Client: Which surface of the target does this nanobody cover?

Consultant: The target is a deaminase from unclassified Candidatus Bathyarchaeota, and the nanobody covers one side of a helix, the strands beside it and nearby loops. All structures here are computed, and each outcome reflects a model's assessment of the interface rather than a measurement.

Client: I have both chains, numbered sequentially rather than by an antibody scheme.

Target: MSTVRKETIGKGKVLSKATVLGNLIFISGIGPHDPKTGKQVEGGIREQTKAVMDLMKAALEEAGSSLENVLKCTVFLTDMNNYSEMNEVYSSYFKVPPARTCVQVSKLPRPEEDVMIEIDAIAQSSTHGQP

Starting nanobody: QLQLVESGGGLVQAGGSMRLSCAASRNIDFVVMGWHRQAPGKQRELVAKIAYRRITYADSVKGRFTISRDNTKNTVYLQMNSLKVEDTAVYYCAAKRFLGAETYWGQGTQVTVSS

Co-folded model of the target and the binder:
């Protein structure tokens, strides 16, 4: 077996929650939902950033990676005035920050639920008992 | 309704082998599947799990137990070799979806190792 093929994790009808090619892991955009209830967390940008980063950490670990193995994040904000508060929470999750793009967008999915932030990531695998 | 169904438990002599199976009743993409056990008077403990490509074993079973998963089915197996009396427990299958809030549990299957 010598061919590297795309794998999916959490395959759904419209998207997969993650895809993998070799040691590269692509995490779909994560919004600030409470995994217990499925609803968006209450609160402003600090609470929402924490929810997203906690979910990102869990997603990476479940996909065989970790926050220290993130190569790139893309941060989508609905209001760039939230940039500094978002950064204060975001930066606490990294010893060495990954590459990043942060942009303002007009809307994120579920705008009626006051979603302020979404983040996606590209990471490398942290585990590799490979032959 | 989603169910995890264990099979393969029973009575075995020390030094013997036994294979447990667990299958999901629906085709759901679980990222974690594994086995826990609970001996009388003790807390439930992890035995082995497959989390995507990572396999984890409890120290007490390393080298004796092997977990595997059928890539085409929602089925996980536990091969138990060199069984000891202290392996006696109810064995529970567990599964979790990627970023899921819930761990799904089977009803348990009794493994009894006699000396």
């Amino acid at each position: 077996m010598s061919t590297v093929r795309k794998e999916t994790i959490g395959k759904g009808k419209v998207l997969s929650k993650a895809t993998v090619l070799g040691n590269l892991i692509f995490i779909s955009g994560i919004g600030p939902h409470d995994p217990k209830t499925g609803k968006q967390v209450e609160g402003g940008i600090r609470e929402q950033t924490k929810a997203v980063m906690d979910l990102m950490k869990a997603a990476l670990e479940e996909a065989g990676s970790s926050l220290e193995n993130v190569l790139k994040c893309t941060v989508f904000l609905t209001d760039m005035n939230n940039y500094s508060e978002m950064n204060e929470v975001y930066s606490s999750y990294f010893k060495v920050p990954p590459a990043r793009t942060c942009v303002q967008v007009s809307k994120l999915p579920r705008p009626e639920e006051d979603v302020m932030i979404e983040i996606d990531a590209i990471a490398q695998s942290s585990t590799h008992g490979q032959p | 309704q989603l169910q995890l169904v264990e099979s393969g438990g029973g009575l075995v002599q020390a030094g013997g082998s036994m294979r447990l199976s667990c299958a999901a009743s629906r085709n759901i993409d679980f990222v974690v599947m594994g086995w826990h056990r609970q001996a009388p008077g003790k807390q439930r403990e992890l035995v082995a799990k497959i989390a995507y490509r990572r396999i984890t074993y409890a120290d007490s079973v390393k080298g004796r137990f092997t977990i595997s998963r059928d890539n085409t089915k929602n089925t996980v197996y536990l091969q138990m070799n060199s069984l000891k009396v202290e392996d006696t427990a109810v064995y529970y299958c567990a599964a979790k979806r990627f970023l899921g809030a819930e761990t799904y549990w089977g009803q348990g299957t009794q493994v009894t190792v006699s000396s």

The first trial puts methionine in place of the binder's Leu99, in CDR3. What happens?

Consultant: It comes out level in the prediction. Leucine rests against Ala58 and Ala59 of the target helix, and its backbone hydrogen-bonds to Glu62. Methionine, also hydrophobic, keeps that bond and Ala59 while trading Ala58 for target Ile30. The starting design remains the incumbent, the best so far.

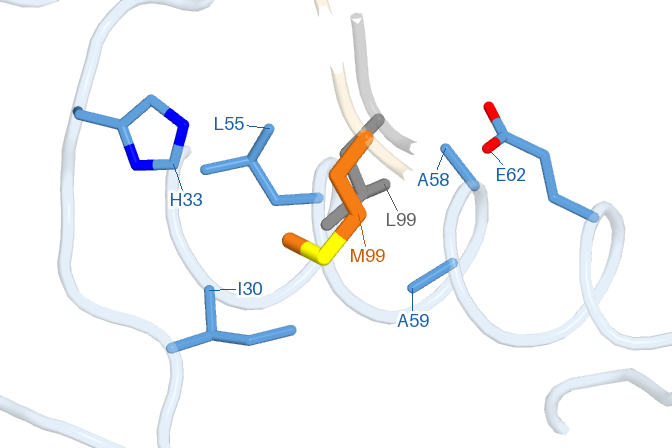
Methionine (orange) in place of Leu99 (gray), with target residues in blue, including Ile30, Ala58, Ala59 and Glu62. Only one of the repeated predictions is pictured each time, with dashes for its possible hydrogen bonds; a bond that most other predictions lack is treated as absent in the text.

Client: What about arginine in place of Lys96, also in CDR3?

Consultant: Predicted stability is essentially unchanged. Both side chains form a salt bridge with target Glu62, so either positive group seems to serve. Binder Tyr52 loses contact with target Val20, and the incumbent keeps lysine.

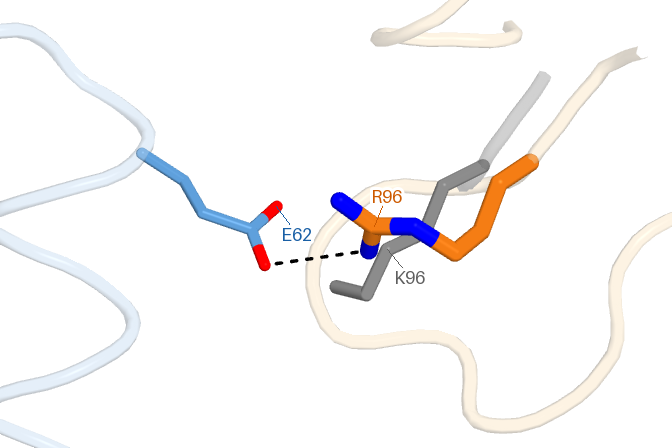
Arginine in place of Lys96, beside target Glu62.

Client: And asparagine in place of Phe98, in the same loop?

Consultant: That edit is predicted to destabilize the complex greatly. The phenylalanine ring lies between the target's strands and helix, touching Ile9, Lys17, Ala18, Ala59 and Glu62. The variant has no reliable placement, probably because a small polar amide cannot fill that largely nonpolar space. Phe98 stays.

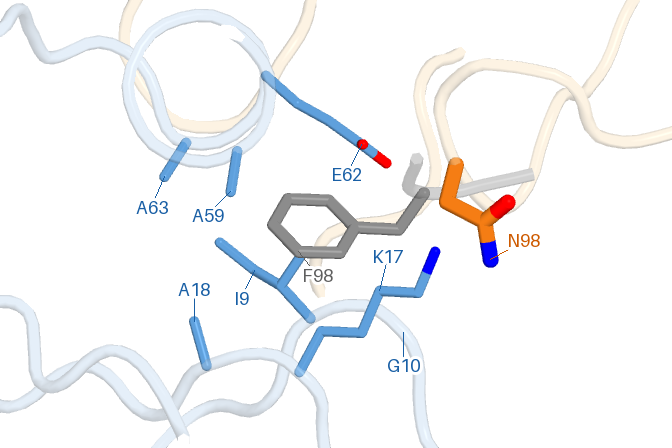
Asparagine in place of Phe98, among target Ile9, Lys17, Ala18, Ala59 and Glu62.

Client: In CDR2, how does leucine in place of Arg54 fare?

Consultant: It outperforms the incumbent by a wide margin in silico and replaces it. Arginine only grazes target Glu61, whereas leucine settles against Gly64 and Ser126, uncharged loop residues that may suit a compact nonpolar group better. Binder Val31, Val32 and Ala51 also gain contact with target Glu62, while binder Asp29 loses its hydrogen bonds to the backbone of target Gly10 and Lys11. Some of the benefit may come from this wider rearrangement.

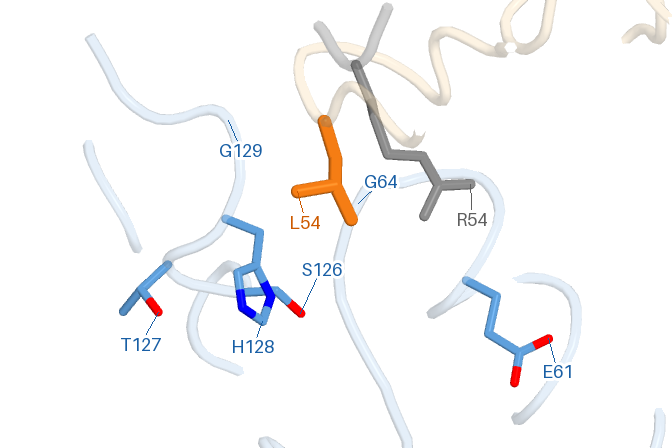
Leucine in place of Arg54, near target Glu61, Gly64 and Ser126.

Client: With Leu54 carried forward, what does glycine in place of Phe98 do?

Consultant: The variant comes out far behind in the prediction. Glycine removes the whole side chain that spans target Ile9, Ala18 and the helix, presumably leaving a hollow and loosening the loop. No dependable pose emerges, and the edit is dropped.

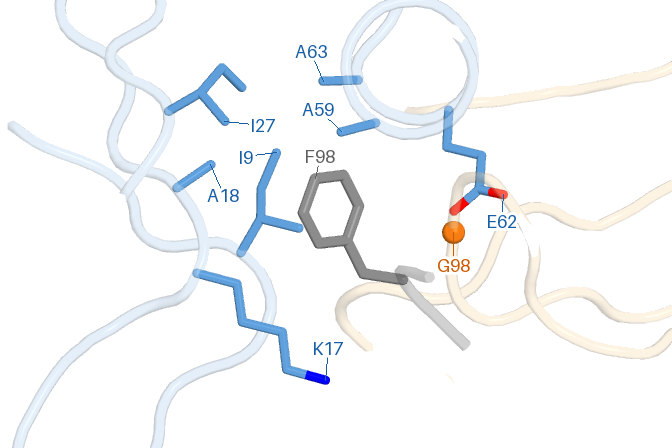
Glycine in place of Phe98, overlaid on the earlier design's pose, with target Ile9, Ala18, Ala59 and Ala63.

Client: How about asparagine in place of Leu99?

Consultant: It underperforms badly in silico, so leucine stays. The backbone bond to target Glu62 and the Ala59 contact survive, but the Ala58 contact goes. Elsewhere, binder Phe98 gains a backbone hydrogen bond to target Lys17, and binder Leu54 loses target Ser126. A polar amide is probably a poor partner for the helix's alanine methyl groups.

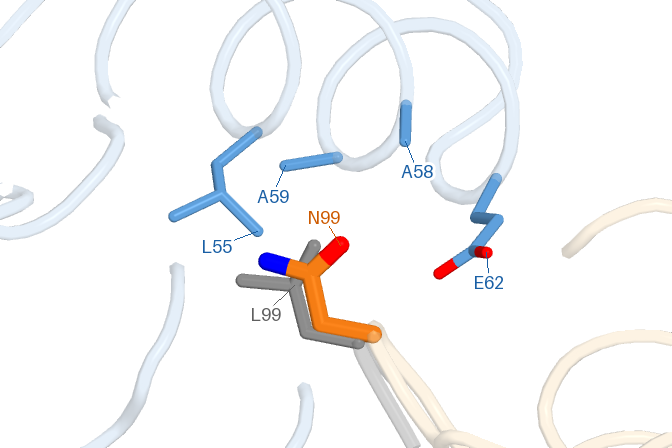
Asparagine in place of Leu99, near target Leu55, Ala58, Ala59 and Glu62.

Client: And alanine in place of Leu99?

Consultant: This is predicted to destabilize the complex severely, and the incumbent stands. The variant's position is too uncertain to describe new contacts. Alanine is nonpolar but likely too short to cover target Ala58 and Ala59 as leucine does.

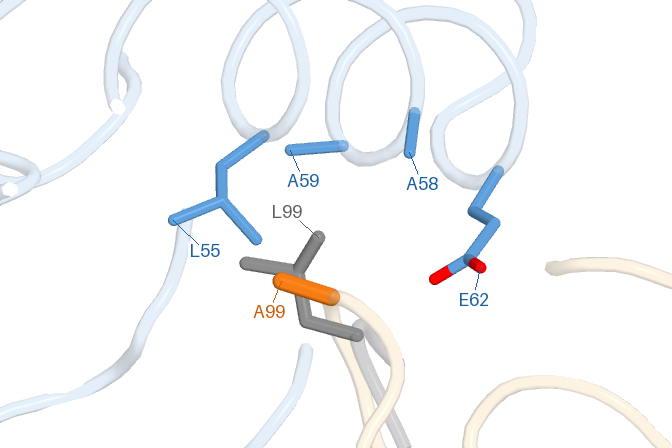
Alanine in place of Leu99, with target Leu55, Ala58, Ala59 and Glu62.

Client: What comes of proline in place of Ile55, in CDR2?

Consultant: It comes out ahead in the prediction and joins Leu54 in the incumbent. Isoleucine merely brushes target Gly129, and proline merely brushes Gln130. Binder Phe98 loses target Ala63, and binder Lys96 loses its packing against Glu62, though their salt bridge remains. These contacts don't explain the gain. Proline restricts the backbone, so it may hold CDR2 in a useful shape.

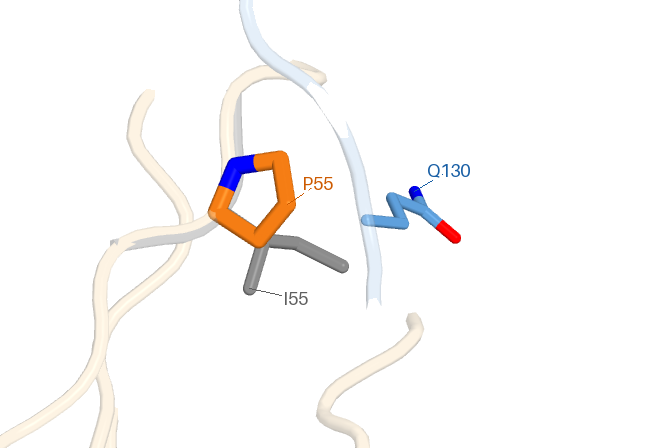
Proline in place of Ile55, near target Gln130.

Client: Then what about threonine in place of Pro55?

Consultant: Threonine underperforms in silico, and proline is retained. The light touch on target Gln130 gives way to no consistent contact. Binder Arg53 also exchanges its salt bridge with target Glu7 for a hydrogen bond to the backbone of Gly22. That fits the idea that position 55 acts by positioning its neighbors.

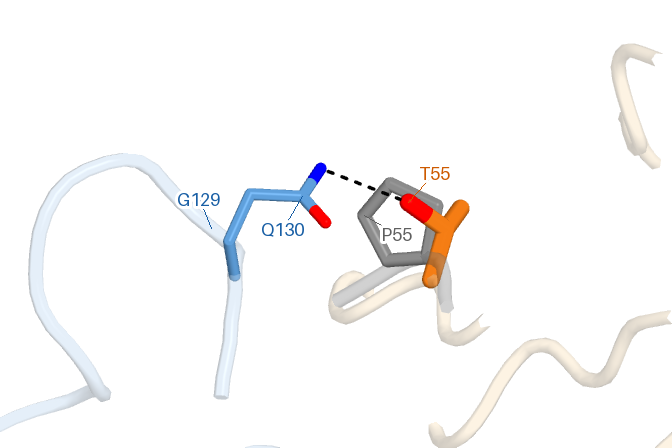
Threonine in place of Pro55, near target Gly129 and Gln130.

Client: How does glycine in place of Tyr52, in CDR2, compare?

Consultant: It comes out behind in the prediction. Tyrosine hydrogen-bonds to target Glu7 and lies against Ile9, Val20 and Ala63, whereas glycine keeps only the backbone-to-backbone bond with Glu62. New hydrogen bonds link binder Ala51 to target Gly64 and binder Arg53 to target Gly22, but apparently cannot make up for the ring. Tyr52 stays.

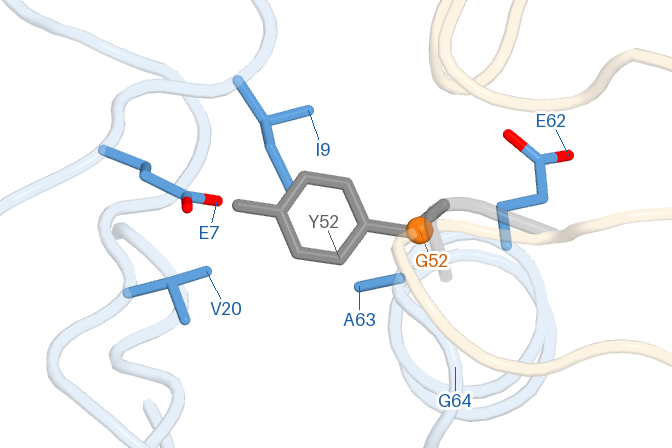
Glycine in place of Tyr52, with target Glu7, Ile9, Val20, Glu62 and Ala63.

Client: And methionine in place of Tyr57, further along CDR2?

Consultant: The two perform about equally in silico, so the incumbent is unchanged. Tyrosine leans on target Pro131, while methionine finds no lasting partner. This contact with the very end of the target chain appears to contribute little.

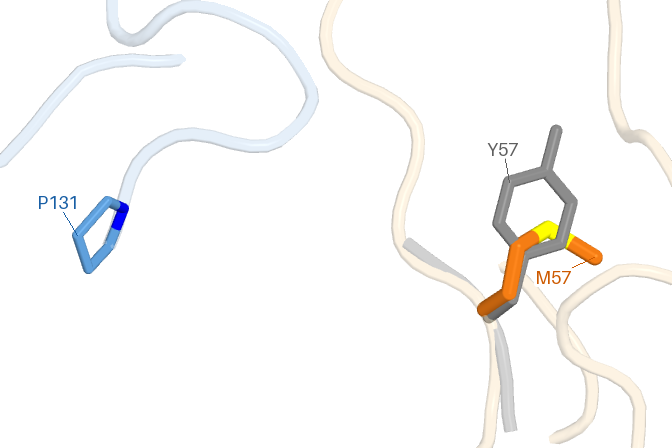
Methionine in place of Tyr57, near target Pro131.

Client: What happens with serine in place of Leu54?

Consultant: Serine is predicted to destabilize the complex and is not kept. Where leucine sits against target Gly64 and Ser126, serine only skims Gly64 and Thr127. Since both long, charged arginine and small, polar serine trail leucine, this spot seems to prefer moderate hydrophobic bulk.

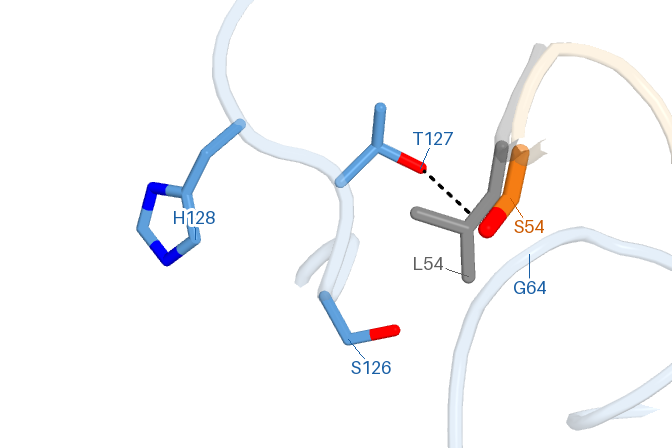
Serine in place of Leu54, near target Gly64, Ser126 and Thr127.

Client: Back in CDR3, what about proline in place of Phe98?

Consultant: It underperforms heavily in silico, leaving the incumbent as it is. The variant cannot be placed with confidence. Proline's small ring probably cannot reach across target Ile9, Ala18 and Ala59 as phenylalanine does, and it may distort the loop.

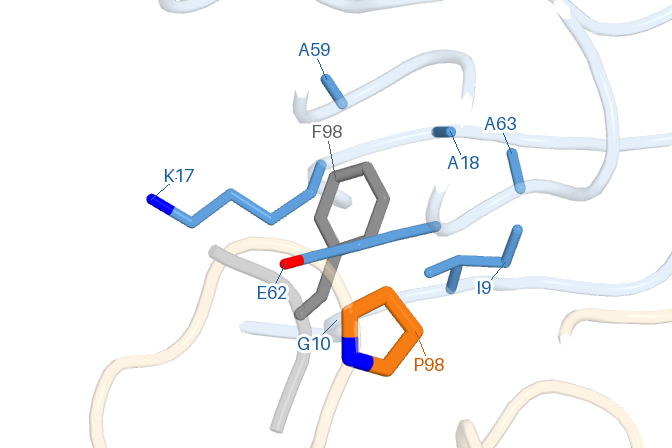
Proline in place of Phe98, among target Ile9, Lys17, Ala18, Ala59 and Glu62.

Client: How does tyrosine in place of Arg53, in CDR2, turn out?

Consultant: It comes out a long way behind in the prediction, so arginine stays. Arginine pairs with the negative charge of target Glu7, and neutral tyrosine cannot form that salt bridge. With no trustworthy pose, the lost charge and the added ring are both possible causes.

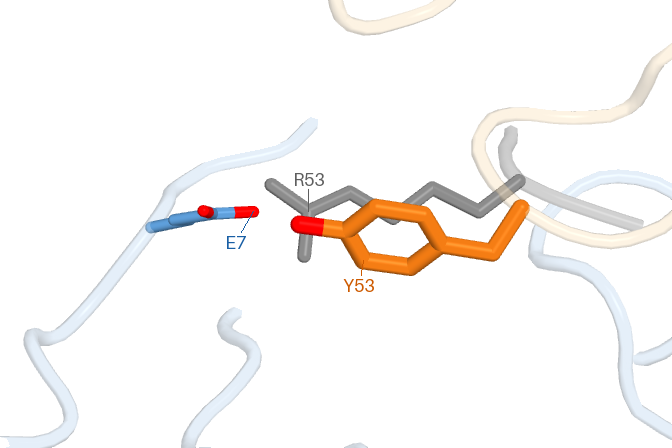
Tyrosine in place of Arg53, overlaid on the earlier design's pose, beside target Glu7.

Client: And valine in place of Leu99?

Consultant: The prediction puts valine far behind, and leucine is kept. No clear binding arrangement emerges. Valine is hydrophobic, but it is shorter and branches next to the backbone, so it may miss leucine's fit against target Ala58 and Ala59.

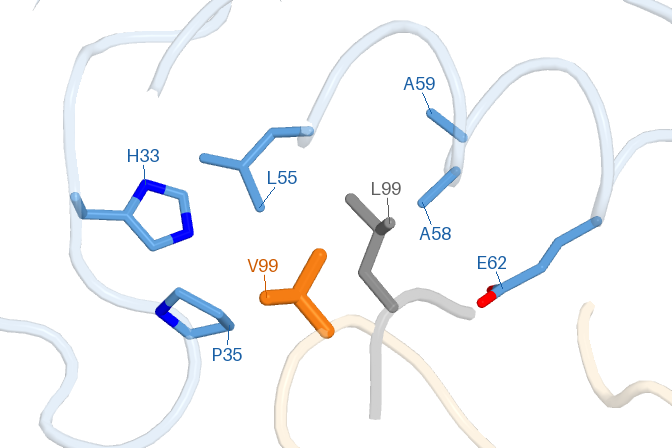
Valine in place of Leu99, overlaid on the earlier design's pose, with target Leu55, Ala58, Ala59 and Glu62.

Client: What does arginine in place of Phe98 do?

Consultant: It is predicted to destabilize the complex sharply and is set aside. Although target Glu62 is nearby, the pose is too uncertain to show any pairing. The space that phenylalanine fills beside target Ile9, Ala18 and positively charged Lys17 is probably a poor home for another positive charge.

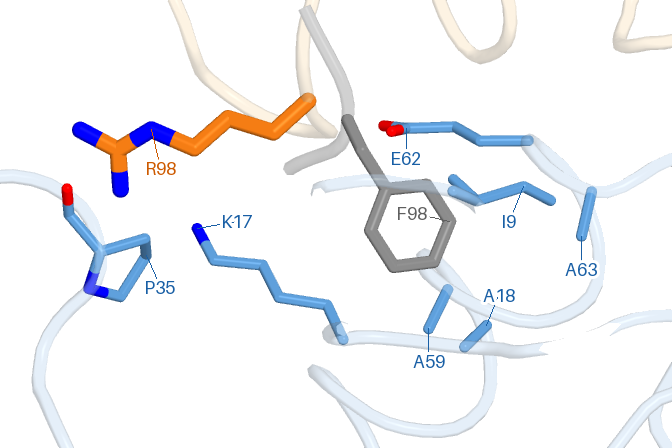
Arginine in place of Phe98, overlaid on the earlier design's pose, with target Ile9, Lys17, Ala18 and Glu62.

Client: Which design is best overall?

Consultant: The one with leucine in place of Arg54 and proline in place of Ile55. It comes out far ahead of the start in the prediction, and its interface is modelled with moderate confidence.

Final nanobody: QLQLVESGGGLVQAGGSMRLSCAASRNIDFVVMGWHRQAPGKQRELVAKIAYRLPTYADSVKGRFTISRDNTKNTVYLQMNSLKVEDTAVYYCAAKRFLGAETYWGQGTQVTVSS

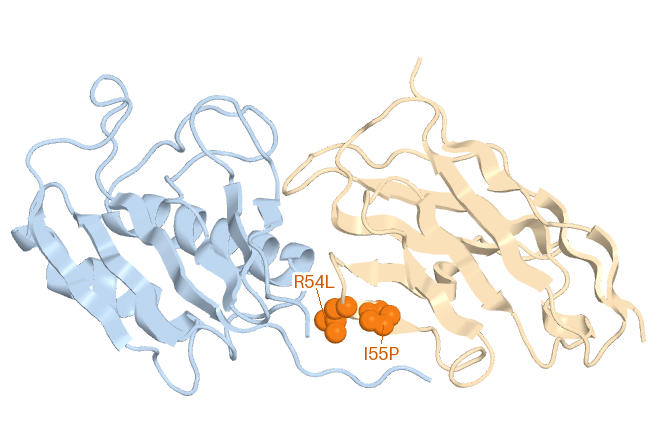
The whole final complex, with the target pale blue, the binder pale orange and the changed side chains, Leu54 and Pro55, as orange spheres.

Client: So what does this target want from a binder?

Consultant: In CDR3, the predictions favor phenylalanine at 98, between the target's strands and helix, though no other aromatic residue is compared. At 99 they favor a hydrophobic side chain with reach, such as leucine or, in the starting design, methionine. Lysine or arginine at 96 can pair with target Glu62, which binder Val31, Val32 and Ala51 also touch.

In CDR2, they favor tyrosine at 52 against target Ile9 and Val20, arginine at 53 for target Glu7, leucine at 54 against target Gly64 and Ser126, and proline at 55, perhaps for loop shape. Position 57 looks more tolerant.

They argue most strongly against small, polar or charged residues at 98, short or polar ones at 99, and tyrosine at 53. They also disfavor glycine at 52, serine or arginine at 54, and giving up the proline at 55.